Interviewer: How does a minibinder grip a site that combines a strand's backbone hydrogen-bonding groups, greasy side chains and scattered charges? That is the problem posed by the protein-export chaperone SecB from Paeniclostridium sordellii.

The target sequence is: MQEQINKEIYSNLVKSVEIKSIQLNYLEISDVNSDLENIDTVNIDLKFDNSKFNKLEDMLIIYSDFMLETKSNRKNETVFKMHFTYKLTYYISSLNDFDDIYINLFANRNVPVNIWPYARELISSSSSRIGLPSIVIEPLKI

The starting binder is: NHLIIIVHQELDLKTGKYSAIIDYINDDKTARVVIEDGRTRVYVQDPDDDNEDNAELAYDGVELTFGQLLDLL

Folding the sequences together gives this model.
């Protein structure tokens, strides 16, 4: 990021943020392999992408999108896929007083930290429901 | 400036042992984080450049925070 950032303004933004809700907005689990026995090692591909933010008064709304594919190591056969979206709603007092450069920085820096545990939980619980050991994704280290 | 995170993880279901490669991609750079045997290496290159030979090693250690990683982007 090469834009001019005032660290005090960003700090004030972060201090004014309250998480109002994190809601599962969409979930699809597909292509579940019919033979889950004898799967020793899985290759996991997870893509995270945020929508652009939307402002509604002092509410900042962001959709975090996740695409997961797991494959058996032997023949790259799909074990299962997931596509899910979380809707995050933040209350930010005086939201419209902040230049969008700071809102973009918040979306890139803070939103992943807030949502990653939810994605890890959903993937873990979903894999367990499918009949696999729980699949645990690498955490974002703070 | 839009951040995409791509996780490539290989997981042994019996032992729970794993290795991971995580790509952090924005308009300016790709940071590829390689986690293996308790060590973390970060390689940085232009996001449009698919040639791995152009990647530069920017971190090699045992402890990397998300904030430190974002500073490389």
């Amino acid at each position: 990021m090469q834009e001019q950032i005032n660290k005090e303004i960003y700090s004030n933004l972060v201090k004014s943020v309250e998480i109002k809700s994190i809601q599962l907005n969409y979930l699809e689990i597909s292509d579940v392999n019919s033979d889950l026995e004898n799967i020793d090692t899985v290759n996991i591909d997870l893509k995270f992408d945020n929508s652009k933010f939307n402002k509604l008064e002092d509410m900042l709304i962001i959709y975090s999108d996740f695409m997961l594919e797991t494959k058996s190591n032997r023949k790259n056969e799909t074990v299962f896929k997931m596509h899910f979206t979380y809707k995050l709603t933040y209350y930010i007092s005086s939201l419209n007083d902040f230049d969008d450069i700071y809102i973009n920085l918040f979306a890139n820096r803070n939103v992943p930290v807030n949502i990653w545990p939810y994605a890890r939980e959903l993937i873990s619980s979903s894999s367990s429901r499918i009949g696999l050991p729980s699949i645990v994704i690498e955490p974002l280290k703070i | 400036n839009h951040l995409i995170i791509i996780v490539h993880q290989e997981l042994d279901l019996k032992t729970g042992k794993y290795s991971a490669i995580i790509d952090y991609i924005n308009d300016d750079k790709t940071a590829r984080v390689v986690i293996e045997d308790g060590r973390t290496r970060v390689y940085v290159q232009d996001p449009d450049d698919d040639n791995e030979d152009n990647a530069e090693l920017a971190y090699d250690g045992v402890e990397l925070t998300f904030g430190q990683l974002l500073d490389l982007l």

Designer: Every structure and outcome here is computed, with no binding measurements behind it. The binder's first strand pairs with target Val42, Ile44, Leu46 and Phe48, while its helix meets target Arg109, Pro112, Val113 and Leu140. Each round is compared with the parent sequence, the best design so far.

Interviewer: Is I6W with V7Y a gain, a loss or neutral for binding?

Designer: A predicted loss. On the binder's first strand, Trp6 rests against target Lys47, which isoleucine only grazes. Tyr7 keeps valine's contacts with target Leu46 and Trp116 and reaches Ile137 and Glu138. However, binder Gln9 loses its hydrogen bonds to the backbone of target Val136 and Glu138, and binder Ile35 leaves Glu138. The added bulk may disturb the surrounding fit.

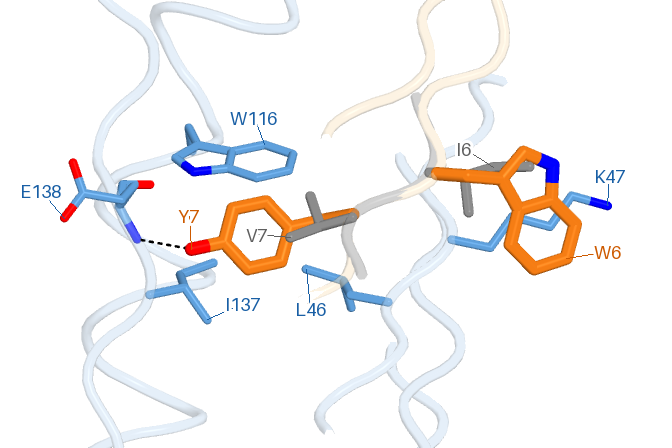
V7Y and I6W beside target Leu46, Lys47, Trp116 and Glu138, with old side chains gray, new ones orange and target residues blue. In every panel, a dashed line is a polar contact in that particular model; some don't hold up in repeat predictions, and the text doesn't count them.

Interviewer: Does I5Q with F66V lose or gain affinity?

Designer: It loses a great deal of predicted affinity. In the parent sequence, strand residue Ile5 lies against target Phe48 and Trp116, and helix residue Phe66 against target Pro112, Val113 and Leu140. The variant cannot be placed reliably, so its contacts are unknown. Adding polarity at one hydrophobic patch while shrinking the side chain at another plausibly undermines the interface.

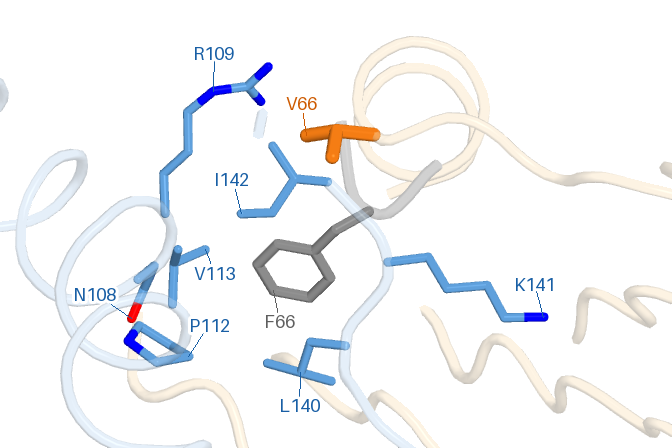
F66V laid onto the parent's pose, near target Pro112, Val113 and Leu140.

Interviewer: Would ordering D28E with F66Y give me a better binder?

Designer: No, an equivalent one is predicted. Binder loop position 28 skims target Gln2 either way. Binder Tyr66 trades target Pro112 for Arg109 but retains Val113, Leu140 and the backbone hydrogen bond with Lys141, suggesting that either aromatic ring can serve.

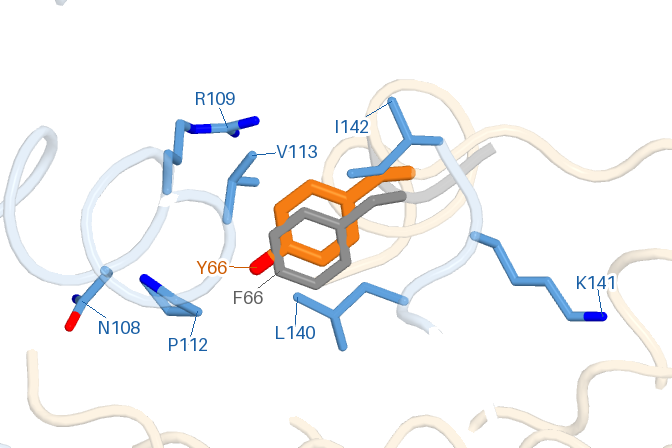
F66Y among target Arg109, Pro112, Val113, Leu140 and Lys141.

Interviewer: How does D50A with G61D alter recognition of the target?

Designer: Modelled recognition improves, and this becomes the parent sequence. Neither binder loop position makes lasting contact with the target, before or after. Elsewhere, binder Glu63 gains a salt bridge to target Lys141. The effect may be indirect, and neither replacement can be credited alone.

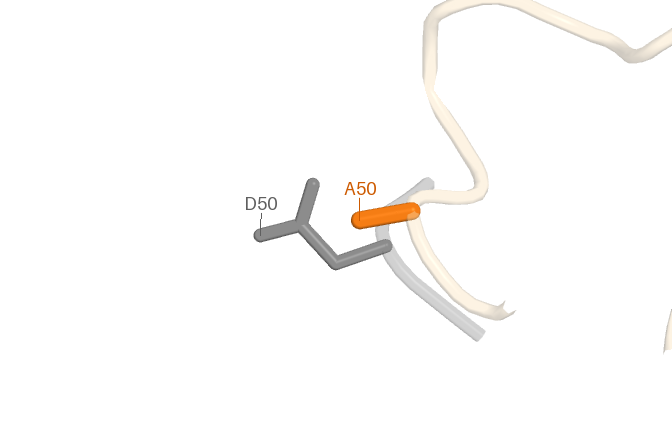
D50A on the binder, with no target residue close enough to draw.

Interviewer: My colleague thinks I4V with E10Q binds more poorly. Is that true?

Designer: No, predicted binding is comparable, so the parent sequence stays. On the binder's first strand, the smaller Val4 still meets target Lys47. Gln10 lies against target Thr41 as glutamate does, while its hydrogen bond moves from target Asn73 to Asn43.

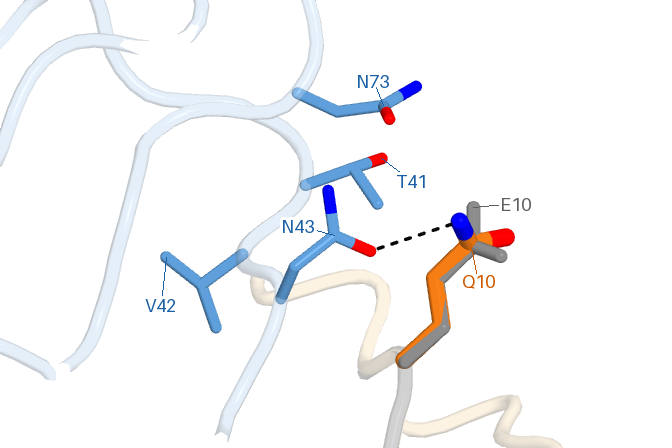
E10Q beside target Thr41, Asn43 and Asn73.

Interviewer: With E10Q and R39K instead, would the binder hold on more firmly?

Designer: No, about as firmly, by prediction. Binder Gln10 now hydrogen-bonds to both target Asn43 and Asn73, and position 39, on the binder's fourth strand, has no consistent target partner either way. The negative charge at position 10 seems dispensable.

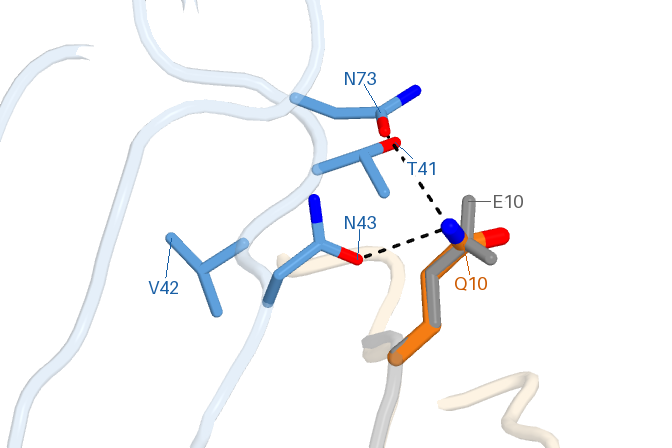
E10Q with target Thr41, Val42, Asn43 and Asn73.

Interviewer: How would you label Q9M with L11K: gain, loss or neutral?

Designer: Neutral for predicted binding. Binder Met9 stays against target Ile44 but cannot make glutamine's side-chain hydrogen bonds to Val136 and Glu138. Binder Lys11 gives up leucine's packing with target Ile44 and Ile135, and binder Tyr24 and Ile35 lose contacts too. Both replacements preserve the backbone pairing, which may explain the tolerance.

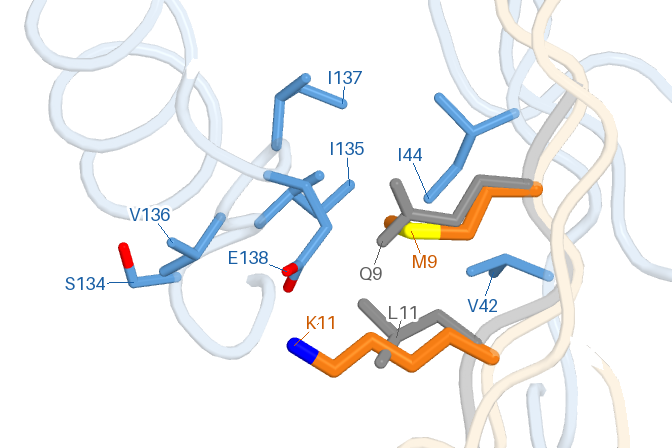
Q9M and L11K near target Val42, Ile44, Ile135, Val136 and Glu138.

Interviewer: Is affinity gained or lost with E10Y and D12S?

Designer: Neither, in the prediction. Binder Tyr10 keeps the contact with target Thr41 and leans on Asn73 in place of hydrogen-bonding to it. Further along the strand, Ser12, like aspartate, only brushes target Asp40 and Thr41. Neither acid appears essential.

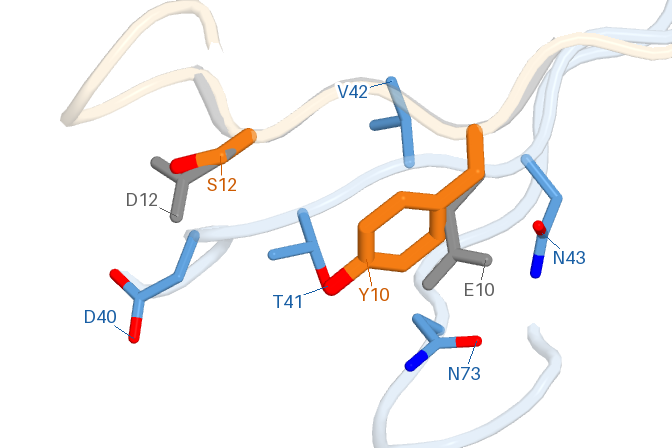
E10Y and D12S beside target Asp40, Thr41 and Asn73.

Interviewer: Would I get a better binder by ordering I5S with F66Y?

Designer: No, a far worse one is predicted. Binder Ser5 still pairs with and touches target Phe48, but loses Trp116. Binder Tyr66 loses target Val113 and adds a hydrogen bond to the backbone of Asn108. Since F66Y is tolerated alongside D28E, suspicion falls on I5S: a small hydroxyl side chain is a poor substitute for isoleucine against tryptophan. That remains an inference.

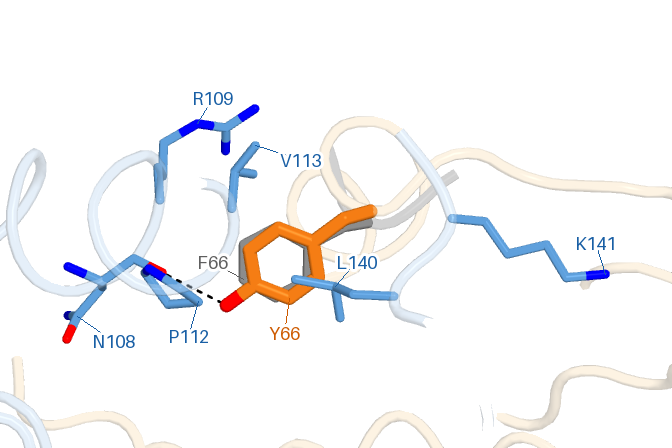
F66Y near target Asn108, Arg109, Pro112, Val113 and Leu140.

Interviewer: What does Q9M with E63D do to recognition?

Designer: Predicted recognition is essentially unchanged. Binder Met9 again keeps the strand pairing without the side-chain hydrogen bonds. In the binder loop, the shorter Asp63 loses the salt bridge to target Lys141, but also avoids glutamate's proximity to the like-charged target Glu138. Those effects may offset each other.

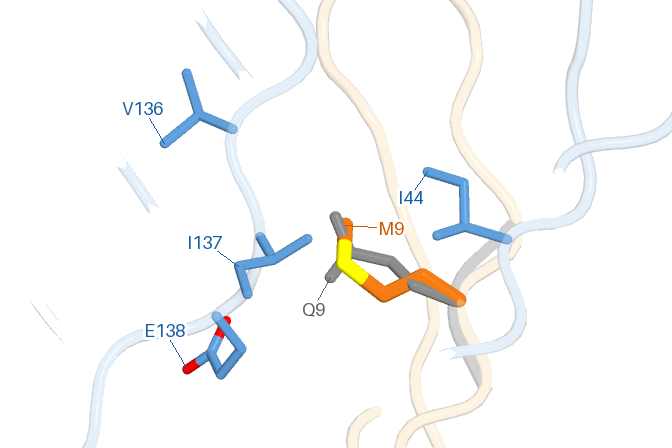
Q9M beside target Ile44, Val136, Ile137 and Glu138.

Interviewer: Is my colleague correct to expect poorer binding from I6L with V7I?

Designer: No, computed binding is comparable. Binder Leu6 settles against target Lys47, and Ile7 keeps valine's contacts with target Leu46 and Trp116. This stretch seems to accommodate modest aliphatic replacements better than the pair of large aromatics.

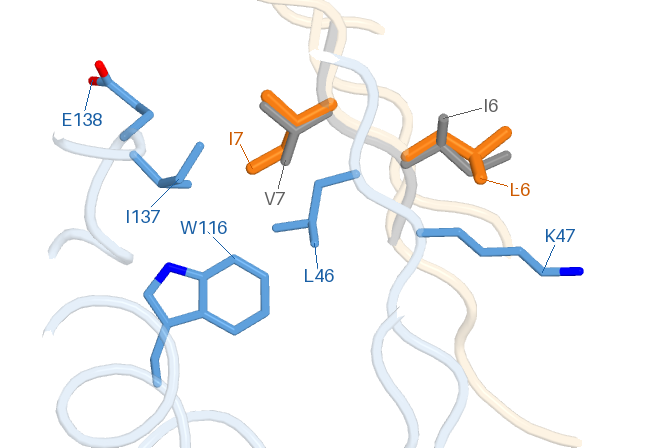
V7I and I6L beside target Leu46, Lys47 and Trp116.

Interviewer: Would H2L with L70E hold the target more firmly?

Designer: No, much less firmly, as modelled. In the binder's opening loop, Leu2 loses histidine's hydrogen bonds to target Asp49 and the Asn50 backbone. On the helix, Glu70 keeps leucine's contact with target Arg109 and adds a salt bridge. Yet binder Phe66 loses target Pro112 and Leu140, and binder Glu63 loses its bridge to target Lys141. The new charge pair may come at the expense of the helix's seating.

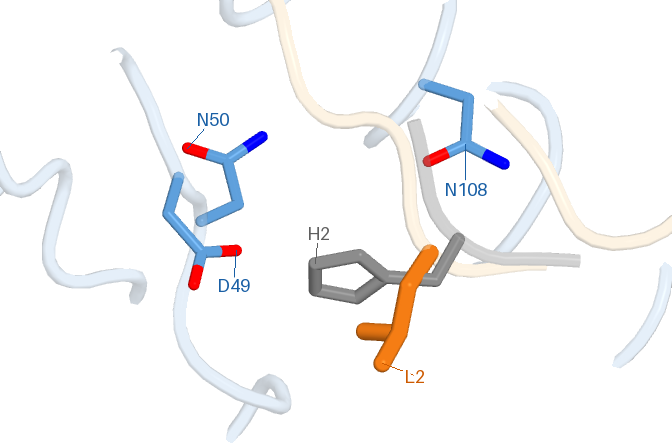
H2L near target Asp49, Asn50 and Asn108.

Interviewer: Gain, loss or neutral for L11F with L13V?

Designer: The prediction is neutral. Binder Phe11 keeps target Ile44 and Ile135 and adds Val136. In the following loop, the shorter Val13 retains target Asp40 and Pro133 but no longer reaches Ile39 or Val42. Packing gained at one position may balance packing lost at the other.

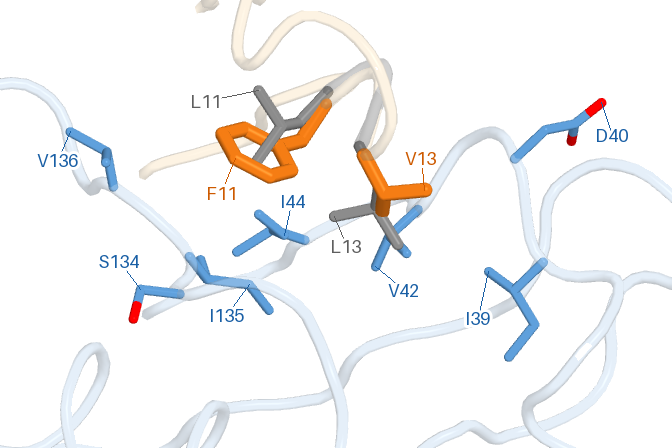
L11F and L13V among target Ile39, Asp40, Val42, Ile44, Ile135 and Val136.

Interviewer: Does H2S with Q9M gain affinity or lose it?

Designer: Neither is predicted. Binder Ser2 loses the hydrogen bonds to target Asp49 and Asn50, and Met9 behaves as before. The histidine's bonds therefore look dispensable, which points toward L70E in the earlier large loss, although leucine at position 2 could carry its own cost.

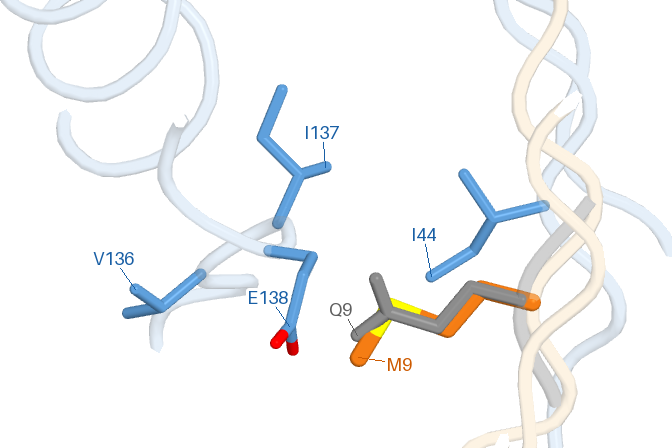
Q9M with target Ile44, Val136, Ile137 and Glu138.

Interviewer: If I order P47N with A58V, do I get a better binder?

Designer: Yes, a better one is predicted, and both replacements join the parent sequence. Neither position 47, in a binder loop, nor position 58, on its fifth strand, engages the target consistently before or after. The contacts do not explain this gain.

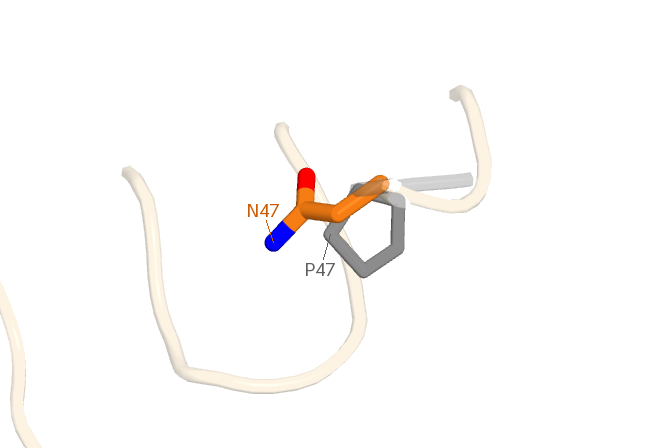
P47N on the binder, with no target residue near enough to show.

Interviewer: How does recognition change with Y24R and L64V?

Designer: Predicted recognition worsens. Tyr24, on the binder's second strand, rests against target Leu140, which arginine hardly reaches. Binder loop position 64 only grazes target Lys141 either way, but neighbouring Glu63 loses its salt bridge. Both contacts also disappear in neutral rounds, so the cause may instead be the new charge near a hydrophobic residue, or an altered loop shape.

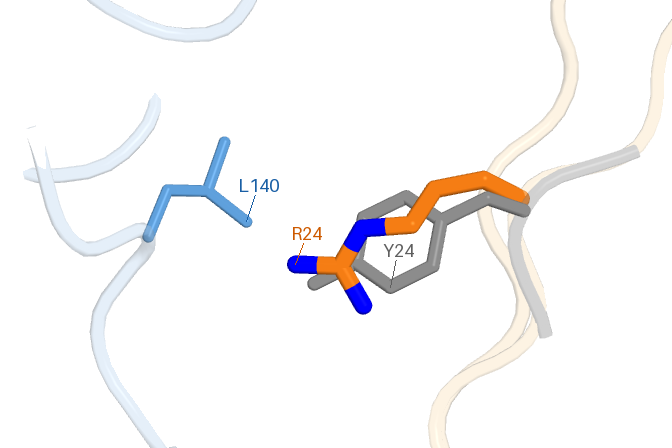
Y24R beside target Leu140.

Interviewer: Which design comes out best overall?

Designer: The one carrying P47N, D50A, A58V and G61D. It is predicted to be far better than the start, with a confidently modelled interface, although none of those residues steadily contacts the target.

Its sequence is: NHLIIIVHQELDLKTGKYSAIIDYINDDKTARVVIEDGRTRVYVQDNDDANEDNAELVYDDVELTFGQLLDLL

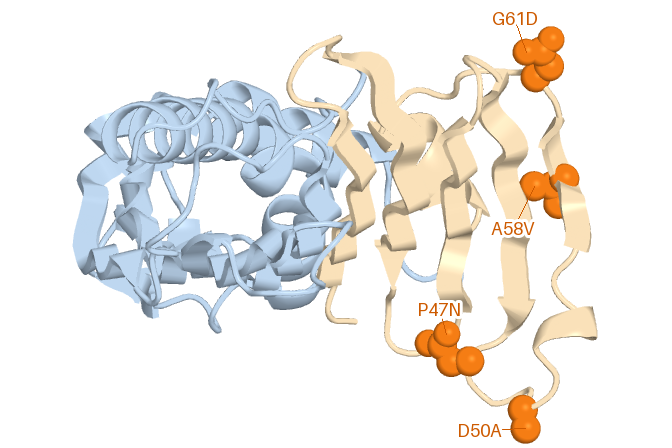
The whole final complex, with the target pale blue, the binder pale orange and side chains that differ from the start as orange spheres.

Interviewer: What does this target want from a binder?

Designer: The predictions favor a strand paired along target Val42 to Phe48, with aliphatic side chains at binder positions 5 and 7 against target Trp116. They also favor an aromatic ring at binder position 66 against target Leu140 and the helix bearing Pro112 and Val113, with binder Leu70 and Tyr24 retained. Binder positions 9 to 13 tolerate the replacements seen here, all of which preserve the backbone pairing, and the gains come from positions outside the direct contacts.

Because the replacements come in pairs, individual blame is uncertain. Still, the predictions argue against polar residues at binder position 5, a small side chain at 66, large aromatics at 6 and 7 together, and glutamate at 70 or arginine at 24.